# Reviewing a nanobody interface with a staphylococcal XRE regulator

An arginine stands out at this site on the target, an XRE family transcriptional regulator from Staphylococcus. It offers a positive charge beside a helix lined with glutamates, so a binder meets both signs of charge within a small area. Every structure and outcome here comes from computational prediction, and no binding has been measured.

Target sequence: MTPIKEIIEAIEKLFEKETGYKIAKNSGLPYQTVQDLRNGKASLSDARFRTIIKLYEYQRSLENKEDK

Starting nanobody (VHH): QLQLVESGGGLVQPGGSLRLSCEASGFGYALPNMGWYRQAPGKQRELVAFIRRLDRVNYADSVKGRFTISRDNAKNTVYLQMNSLRPEDTAIYYCAKRVDVDYGGEKYVEYYWGKGTPVTVSS

Residues are numbered sequentially along each chain, not by an antibody scheme. Initially, the binder's CDR1 lies against target N39 to K41, CDR2 faces target E12 and E16, and CDR3 engages the target's arginine, R38, and the surface around it. Each variant is made from and compared with the working design, the best one so far.

## 1. R56Y

R56Y is predicted to weaken binding. The CDR2 arginine forms a salt bridge with target E16, which neutral tyrosine cannot reproduce. That may be the cost in this setting, although the variant has no reliable pose to confirm it.

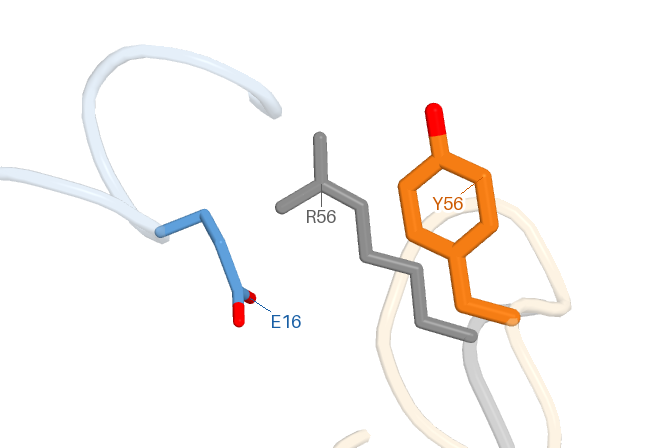
R56Y beside target E16, with the old side chain gray, the new one orange and the target blue. The close-ups each come from a single predicted structure, whose polar contacts are dashed; the discussion ignores those that don't recur across predictions.

## 2. F27I, L54Y, D102L, Y103I

With F27I, L54Y, D102L and Y103I, predicted affinity is much lower. Binder F27 rests on target N39 to K41, L54 on target E12 and K13, and Y103 on target Y31. Binder D102 pairs with target R38 and hydrogen-bonds to the target backbone at G20 and Y21, neither of which a leucine side chain can do. That loss is a plausible cause, but the new pose is uncertain and the edits cannot be separated.

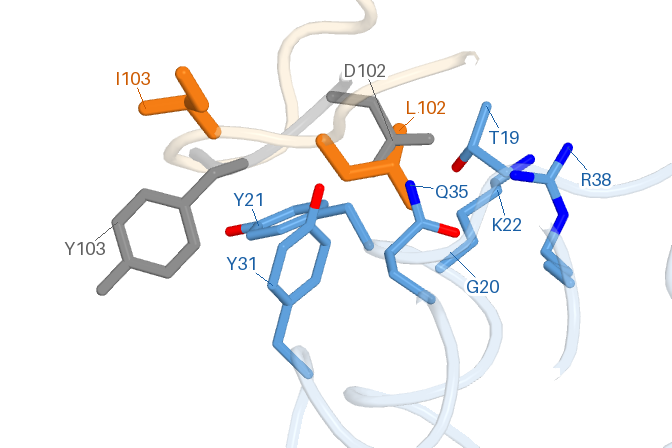
D102L and Y103I laid onto the earlier pose, near target G20, Y21, Y31 and R38.

## 3. K97E, V99Y

K97E and V99Y together are predicted to destabilize the complex severely. In CDR3, K97 donates a hydrogen bond to the backbone of target N39, which binder V99 only grazes. Glutamate cannot donate that bond and tyrosine may crowd the loop, though no dependable structure tests either idea.

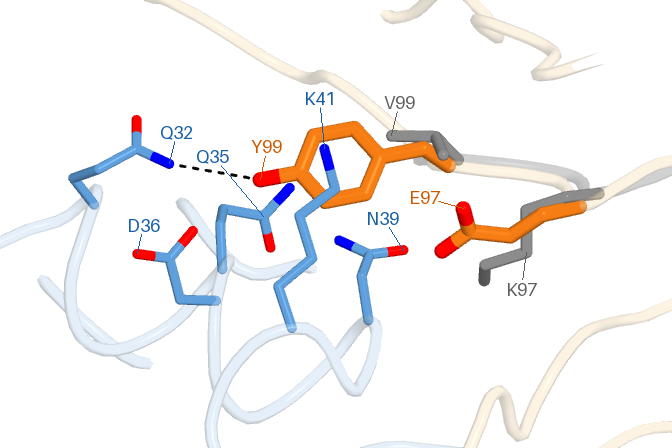
K97E and V99Y near target Q35, D36 and N39.

## 4. R53D, V99S

R53D with V99S gives a far poorer predicted binder. R53 in CDR2 lies against target F15, pairs with target E12 and hydrogen-bonds to the target backbone at L37 and R38. The variant cannot be placed with confidence, but aspartate would lack that reach and bring negative charge toward the glutamates. A contribution from V99S cannot be excluded.

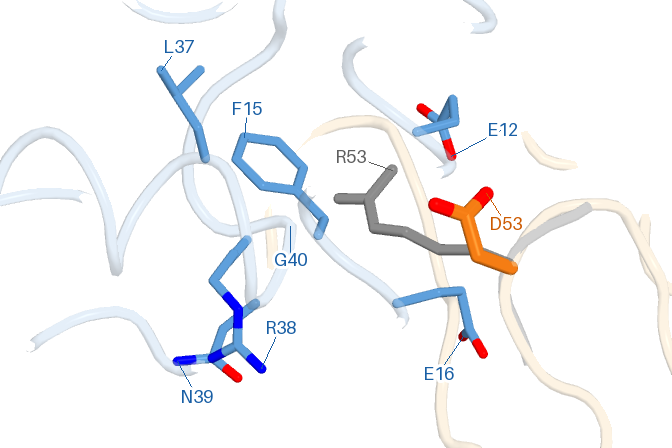
R53D laid onto the earlier pose, among target E12, F15, E16, L37 and R38.

## 5. F27W, G28L, P32E, Y103F

Combining F27W, G28L, P32E and Y103F is predicted to be very harmful. Binder F27, G28 and P32 fit around target G40, the glycine bonding backbone to backbone, while binder Y103 meets target Y31. Added bulk or charge could spoil the CDR1 fit, but the pose is unresolved and no single edit can be blamed.

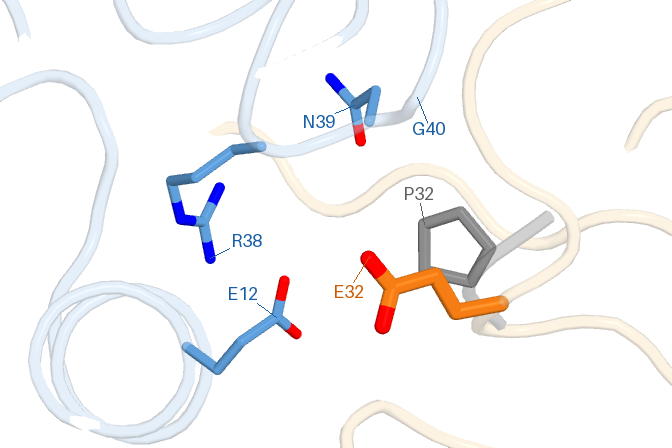
P32E laid onto the earlier pose, near target E12, N39 and G40.

## 6. Y103H

Y103H lowers predicted affinity. The CDR3 tyrosine leans on target Y31 and hydrogen-bonds to it through its own backbone. A smaller, more polar ring may pack less well in this arrangement, although the histidine's placement is uncertain.

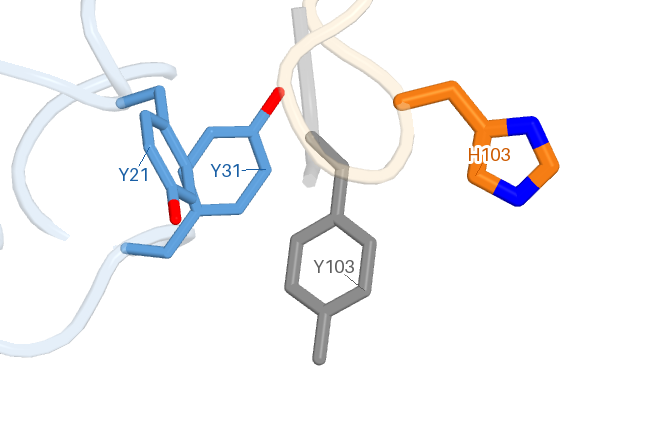
Y103H with target Y21 and Y31.

## 7. G104Y

G104Y is predicted to destabilize the complex. This CDR3 glycine only brushes target Y21, and the variant yields no trustworthy pose, so contacts do not explain the result. The loop may need glycine's backbone freedom. The starting sequence remains the working design.

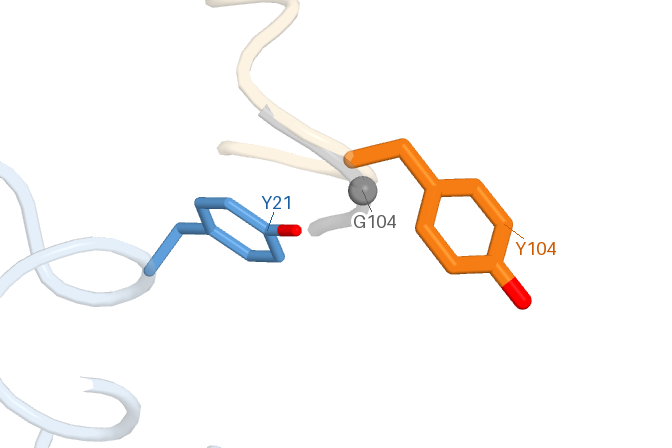
G104Y beside target Y21.

## 8. D100Y

D100Y is predicted to strengthen binding and enters the working design. This CDR3 position gives up its salt bridge with target R38 and instead packs against target E16 and R38, keeping its backbone hydrogen bonds to target Q35 and N39. Long charged side chains have hydrocarbon stems, and covering them with a ring may be worth more than an exposed charge pair.

Elsewhere, binder R53, L54 and D102 gain packing against target L44, I8 and Y21, respectively. Binder G28 loses its bond to target G40, R53 its bond to the target R38 backbone, and L54 its contact with target E12.

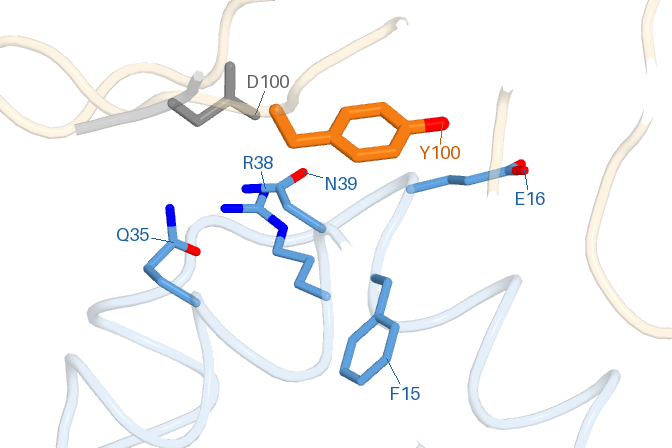
D100Y among target F15, E16, Q35, R38 and N39.

## 9. K107P

K107P makes a poorer predicted binder and is set aside. The CDR3 lysine runs along target E16 and K17 and hydrogen-bonds to the E16 backbone, whereas proline touches only target E18. Binder D102 also loses its packing with target Y21. Here these losses seem to outweigh a new salt bridge from binder R56 to target E12.

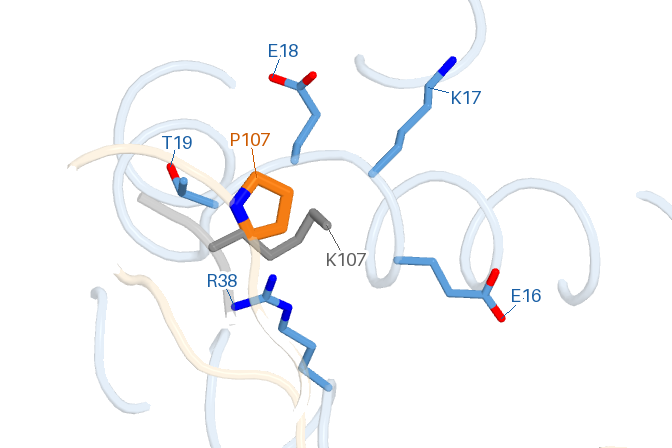
K107P alongside target E16, K17, E18 and T19.

## 10. A30G

A30G is predicted to be helpful and is carried forward. The alanine touches target G40 and bonds to its backbone, while glycine holds no steady contact. Its neighbors take over: binder G28 forms backbone hydrogen bonds with target G40 and K41, and the backbone of binder Y29 bonds to target S43. Added flexibility may let CDR1 settle more favorably.

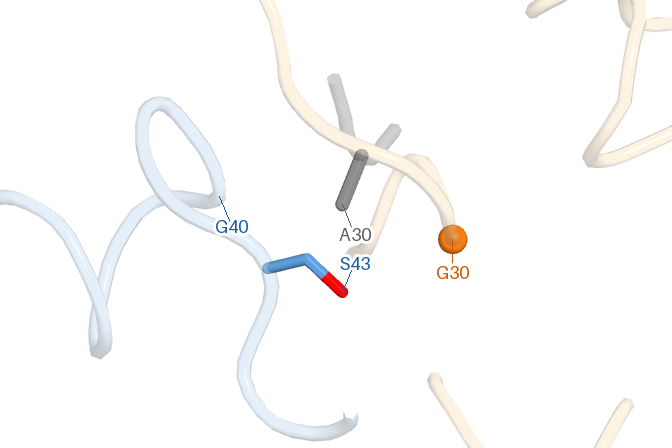
A30G near target G40 and S43.

## 11. P32I

P32I is predicted to be harmful, so the working design is unchanged. Proline contacts target G40, and isoleucine extends that contact to target N39. However, the bonds from binder G28 to target G40 and from binder Y29 to target S43 disappear. In this background, the extra packing apparently does not repay them.

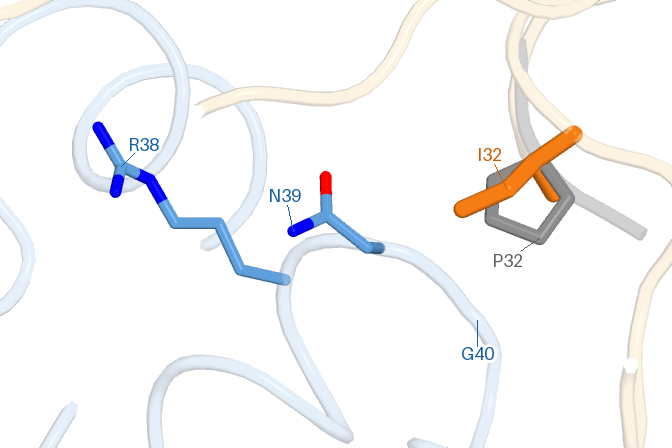
P32I against target R38, N39 and G40.

## 12. G26D, F27N, R52H, D102N

G26D, F27N, R52H and D102N are together predicted to weaken binding greatly. Binder G26 and F27 only skim the target around K41, but R52 forms a salt bridge with target E16, as D102 does with target R38. Removing those charges is a likely cause, though the edits are confounded and no credible pose emerges.

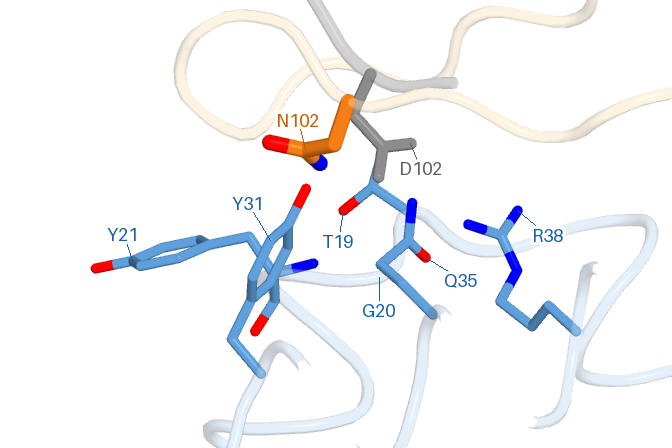
D102N near target T19, G20, Y21, Y31 and R38.

## 13. P32I, R56Y, Y103R, K107P

With P32I, R56Y, Y103R and K107P, predicted affinity is higher, and all four join the working design. The pose shifts. Binder I32 covers target N39 as well as G40, and position 56 trades a salt bridge with target E9 for packing against target K5. Binder P107 lies along target K17 to T19, where lysine met E16 and K17. Position 103 has no steady contact before or after.

CDR1 loses backbone bonds to target G40, K41 and S43, while binder N33 gains a hydrogen bond to target E12. Binder R52 now pairs with target E9, though close to the like charge of target K5. Three of these edits are predicted to hurt when made alone in earlier designs, which suggests that their value depends on the shifted pose.

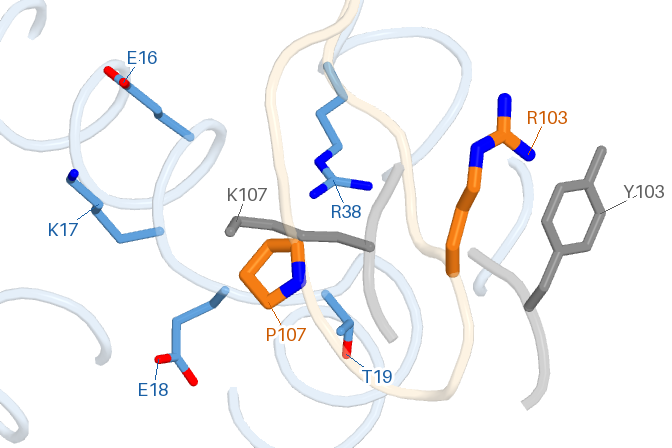
K107P and Y103R with target E16 to T19 and R38.

## 14. I32N, Y56R

I32N with Y56R is predicted to destabilize the complex markedly. Asparagine loses isoleucine's hold on target N39 and G40, and the restored arginine rests on target E9 instead of K5. Binder N33 releases target E12, and binder R52 switches from target E9 back to E16. Either edit could be undoing the new arrangement.

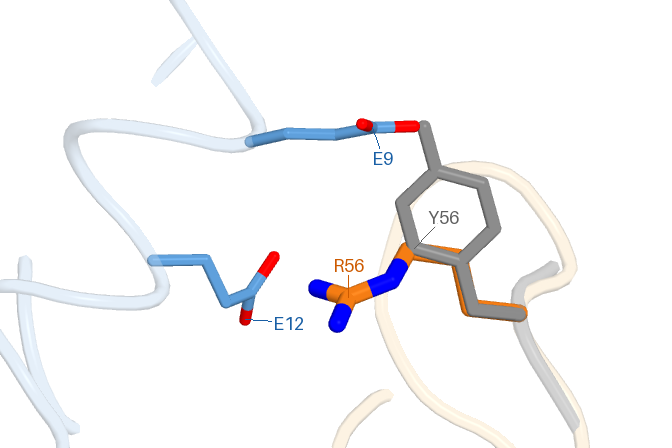
Y56R near target E9 and E12, with the old binder laid onto the new pose.

## 15. I32P

The reversion I32P gives a much poorer predicted binder. Proline keeps the contact with target G40 but loses N39, while binder R53 gains packing with target L44. This variant isolates position 32: isoleucine, unfavorable in variant 11, is now strongly preferred. Its contact with target N39 may matter more once the earlier CDR1 backbone bonds are gone.

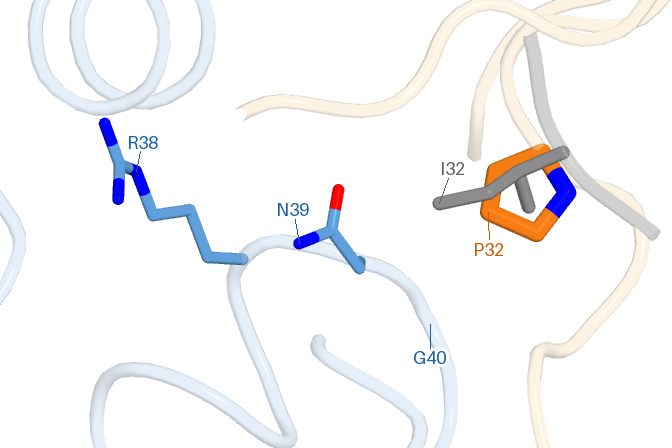
I32P beside target R38, N39 and G40.

## 16. I32Y, R53L, L54H, Y56Q

I32Y, R53L, L54H and Y56Q sharply reduce predicted affinity. Binder Y32 leaves target N39 to lie on G40, A42 and S43. Binder L53 still touches target F15 and bonds through its backbone to target S43 and L44, but lacks arginine's links to target E12, L37 and R38. Binder H54 stays on target I8 and adds bonds to target E12 and S45, while Q56 lets go of target K5.

Binder N33 and Y100 also lose their hydrogen bonds to target E12, although binder R52 gains a salt bridge there. The new contacts apparently cannot replace the old network, but no edit is isolated.

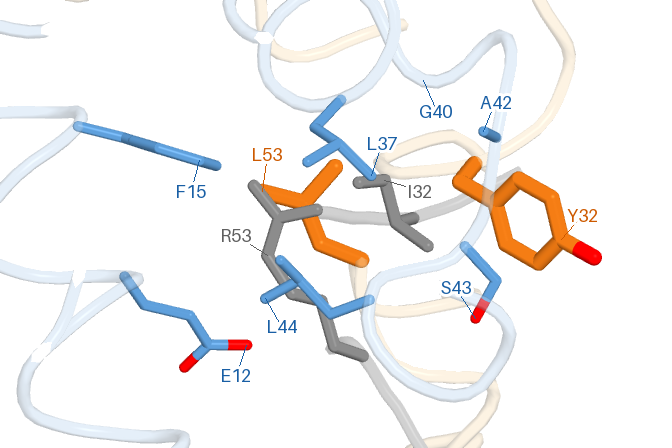
R53L and I32Y among target E12, F15, G40, S43 and L44.

## 17. L54M, N58D

L54M with N58D is predicted to stabilize the complex, and both edits are kept. Methionine retains leucine's contact with target I8 and also reaches target S45, while binder R53 gains packing against target L44. Binder position 58 makes no steady contact in either form. The longer, flexible methionine offers the more visible explanation, but an indirect effect of the new negative charge remains possible.

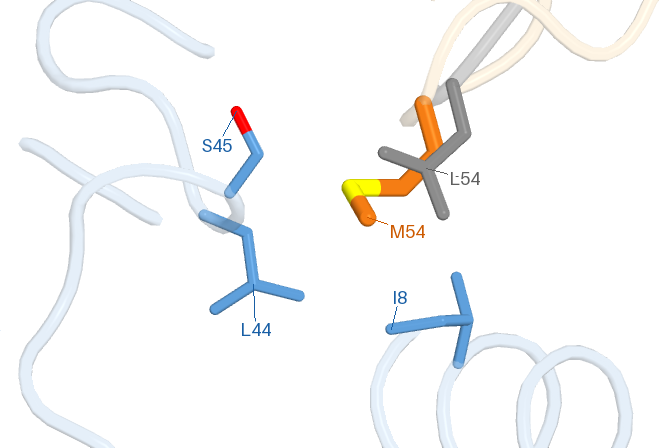
L54M with target I8, L44 and S45.

## The final design and what the target favors

Variant 17 is the best overall, a far better predicted binder than the start, with a confidently modelled interface. It carries A30G, P32I, L54M, R56Y, N58D, D100Y, Y103R and K107P.

Final sequence: QLQLVESGGGLVQPGGSLRLSCEASGFGYGLINMGWYRQAPGKQRELVAFIRRMDYVDYADSVKGRFTISRDNAKNTVYLQMNSLRPEDTAIYYCAKRVYVDRGGEPYVEYYWGKGTPVTVSS

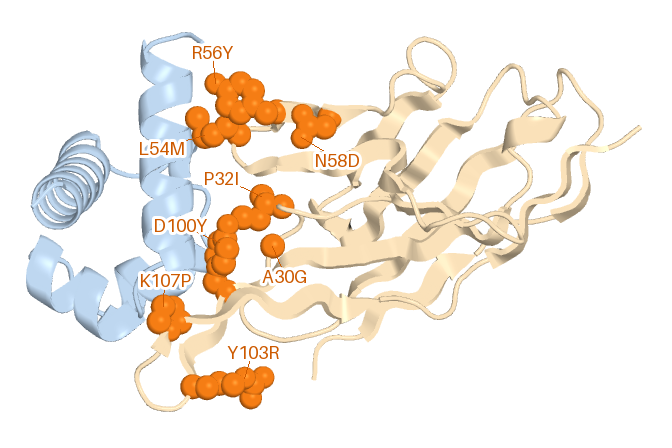
The final complex, with the target pale blue, the binder pale orange and side chains that differ from the start as orange spheres.

The predictions favor a core that combines charge pairing with packing. An arginine at binder position 53 spans target E12, F15 and the backbone of L37 and R38. A tyrosine at 100 covers target E12, F15, E16, R38 and N39, and an aspartate at 102 pairs with target R38. Of these, only the tyrosine is supported by a single edit. Binder R52, N33 and R98 supply partners for target E9, E12 and E16, respectively.

Around that core, the predictions favor a flexible glycine at binder position 30 and, in the final pose, a nonpolar isoleucine at 32 against target N39 and G40. Methionine at 54, tyrosine at 56 and proline at 107 provide packing near target I8, K5 and K17 to T19, respectively, although their support comes only from combinations.

The predictions argue against combinations that strip the charge from binder R53 or D102, against tyrosine at 104, and against returning to proline at 32 in the final pose. Preferences at the edge of the interface appear to depend on the pose, so they deserve retesting whenever it shifts.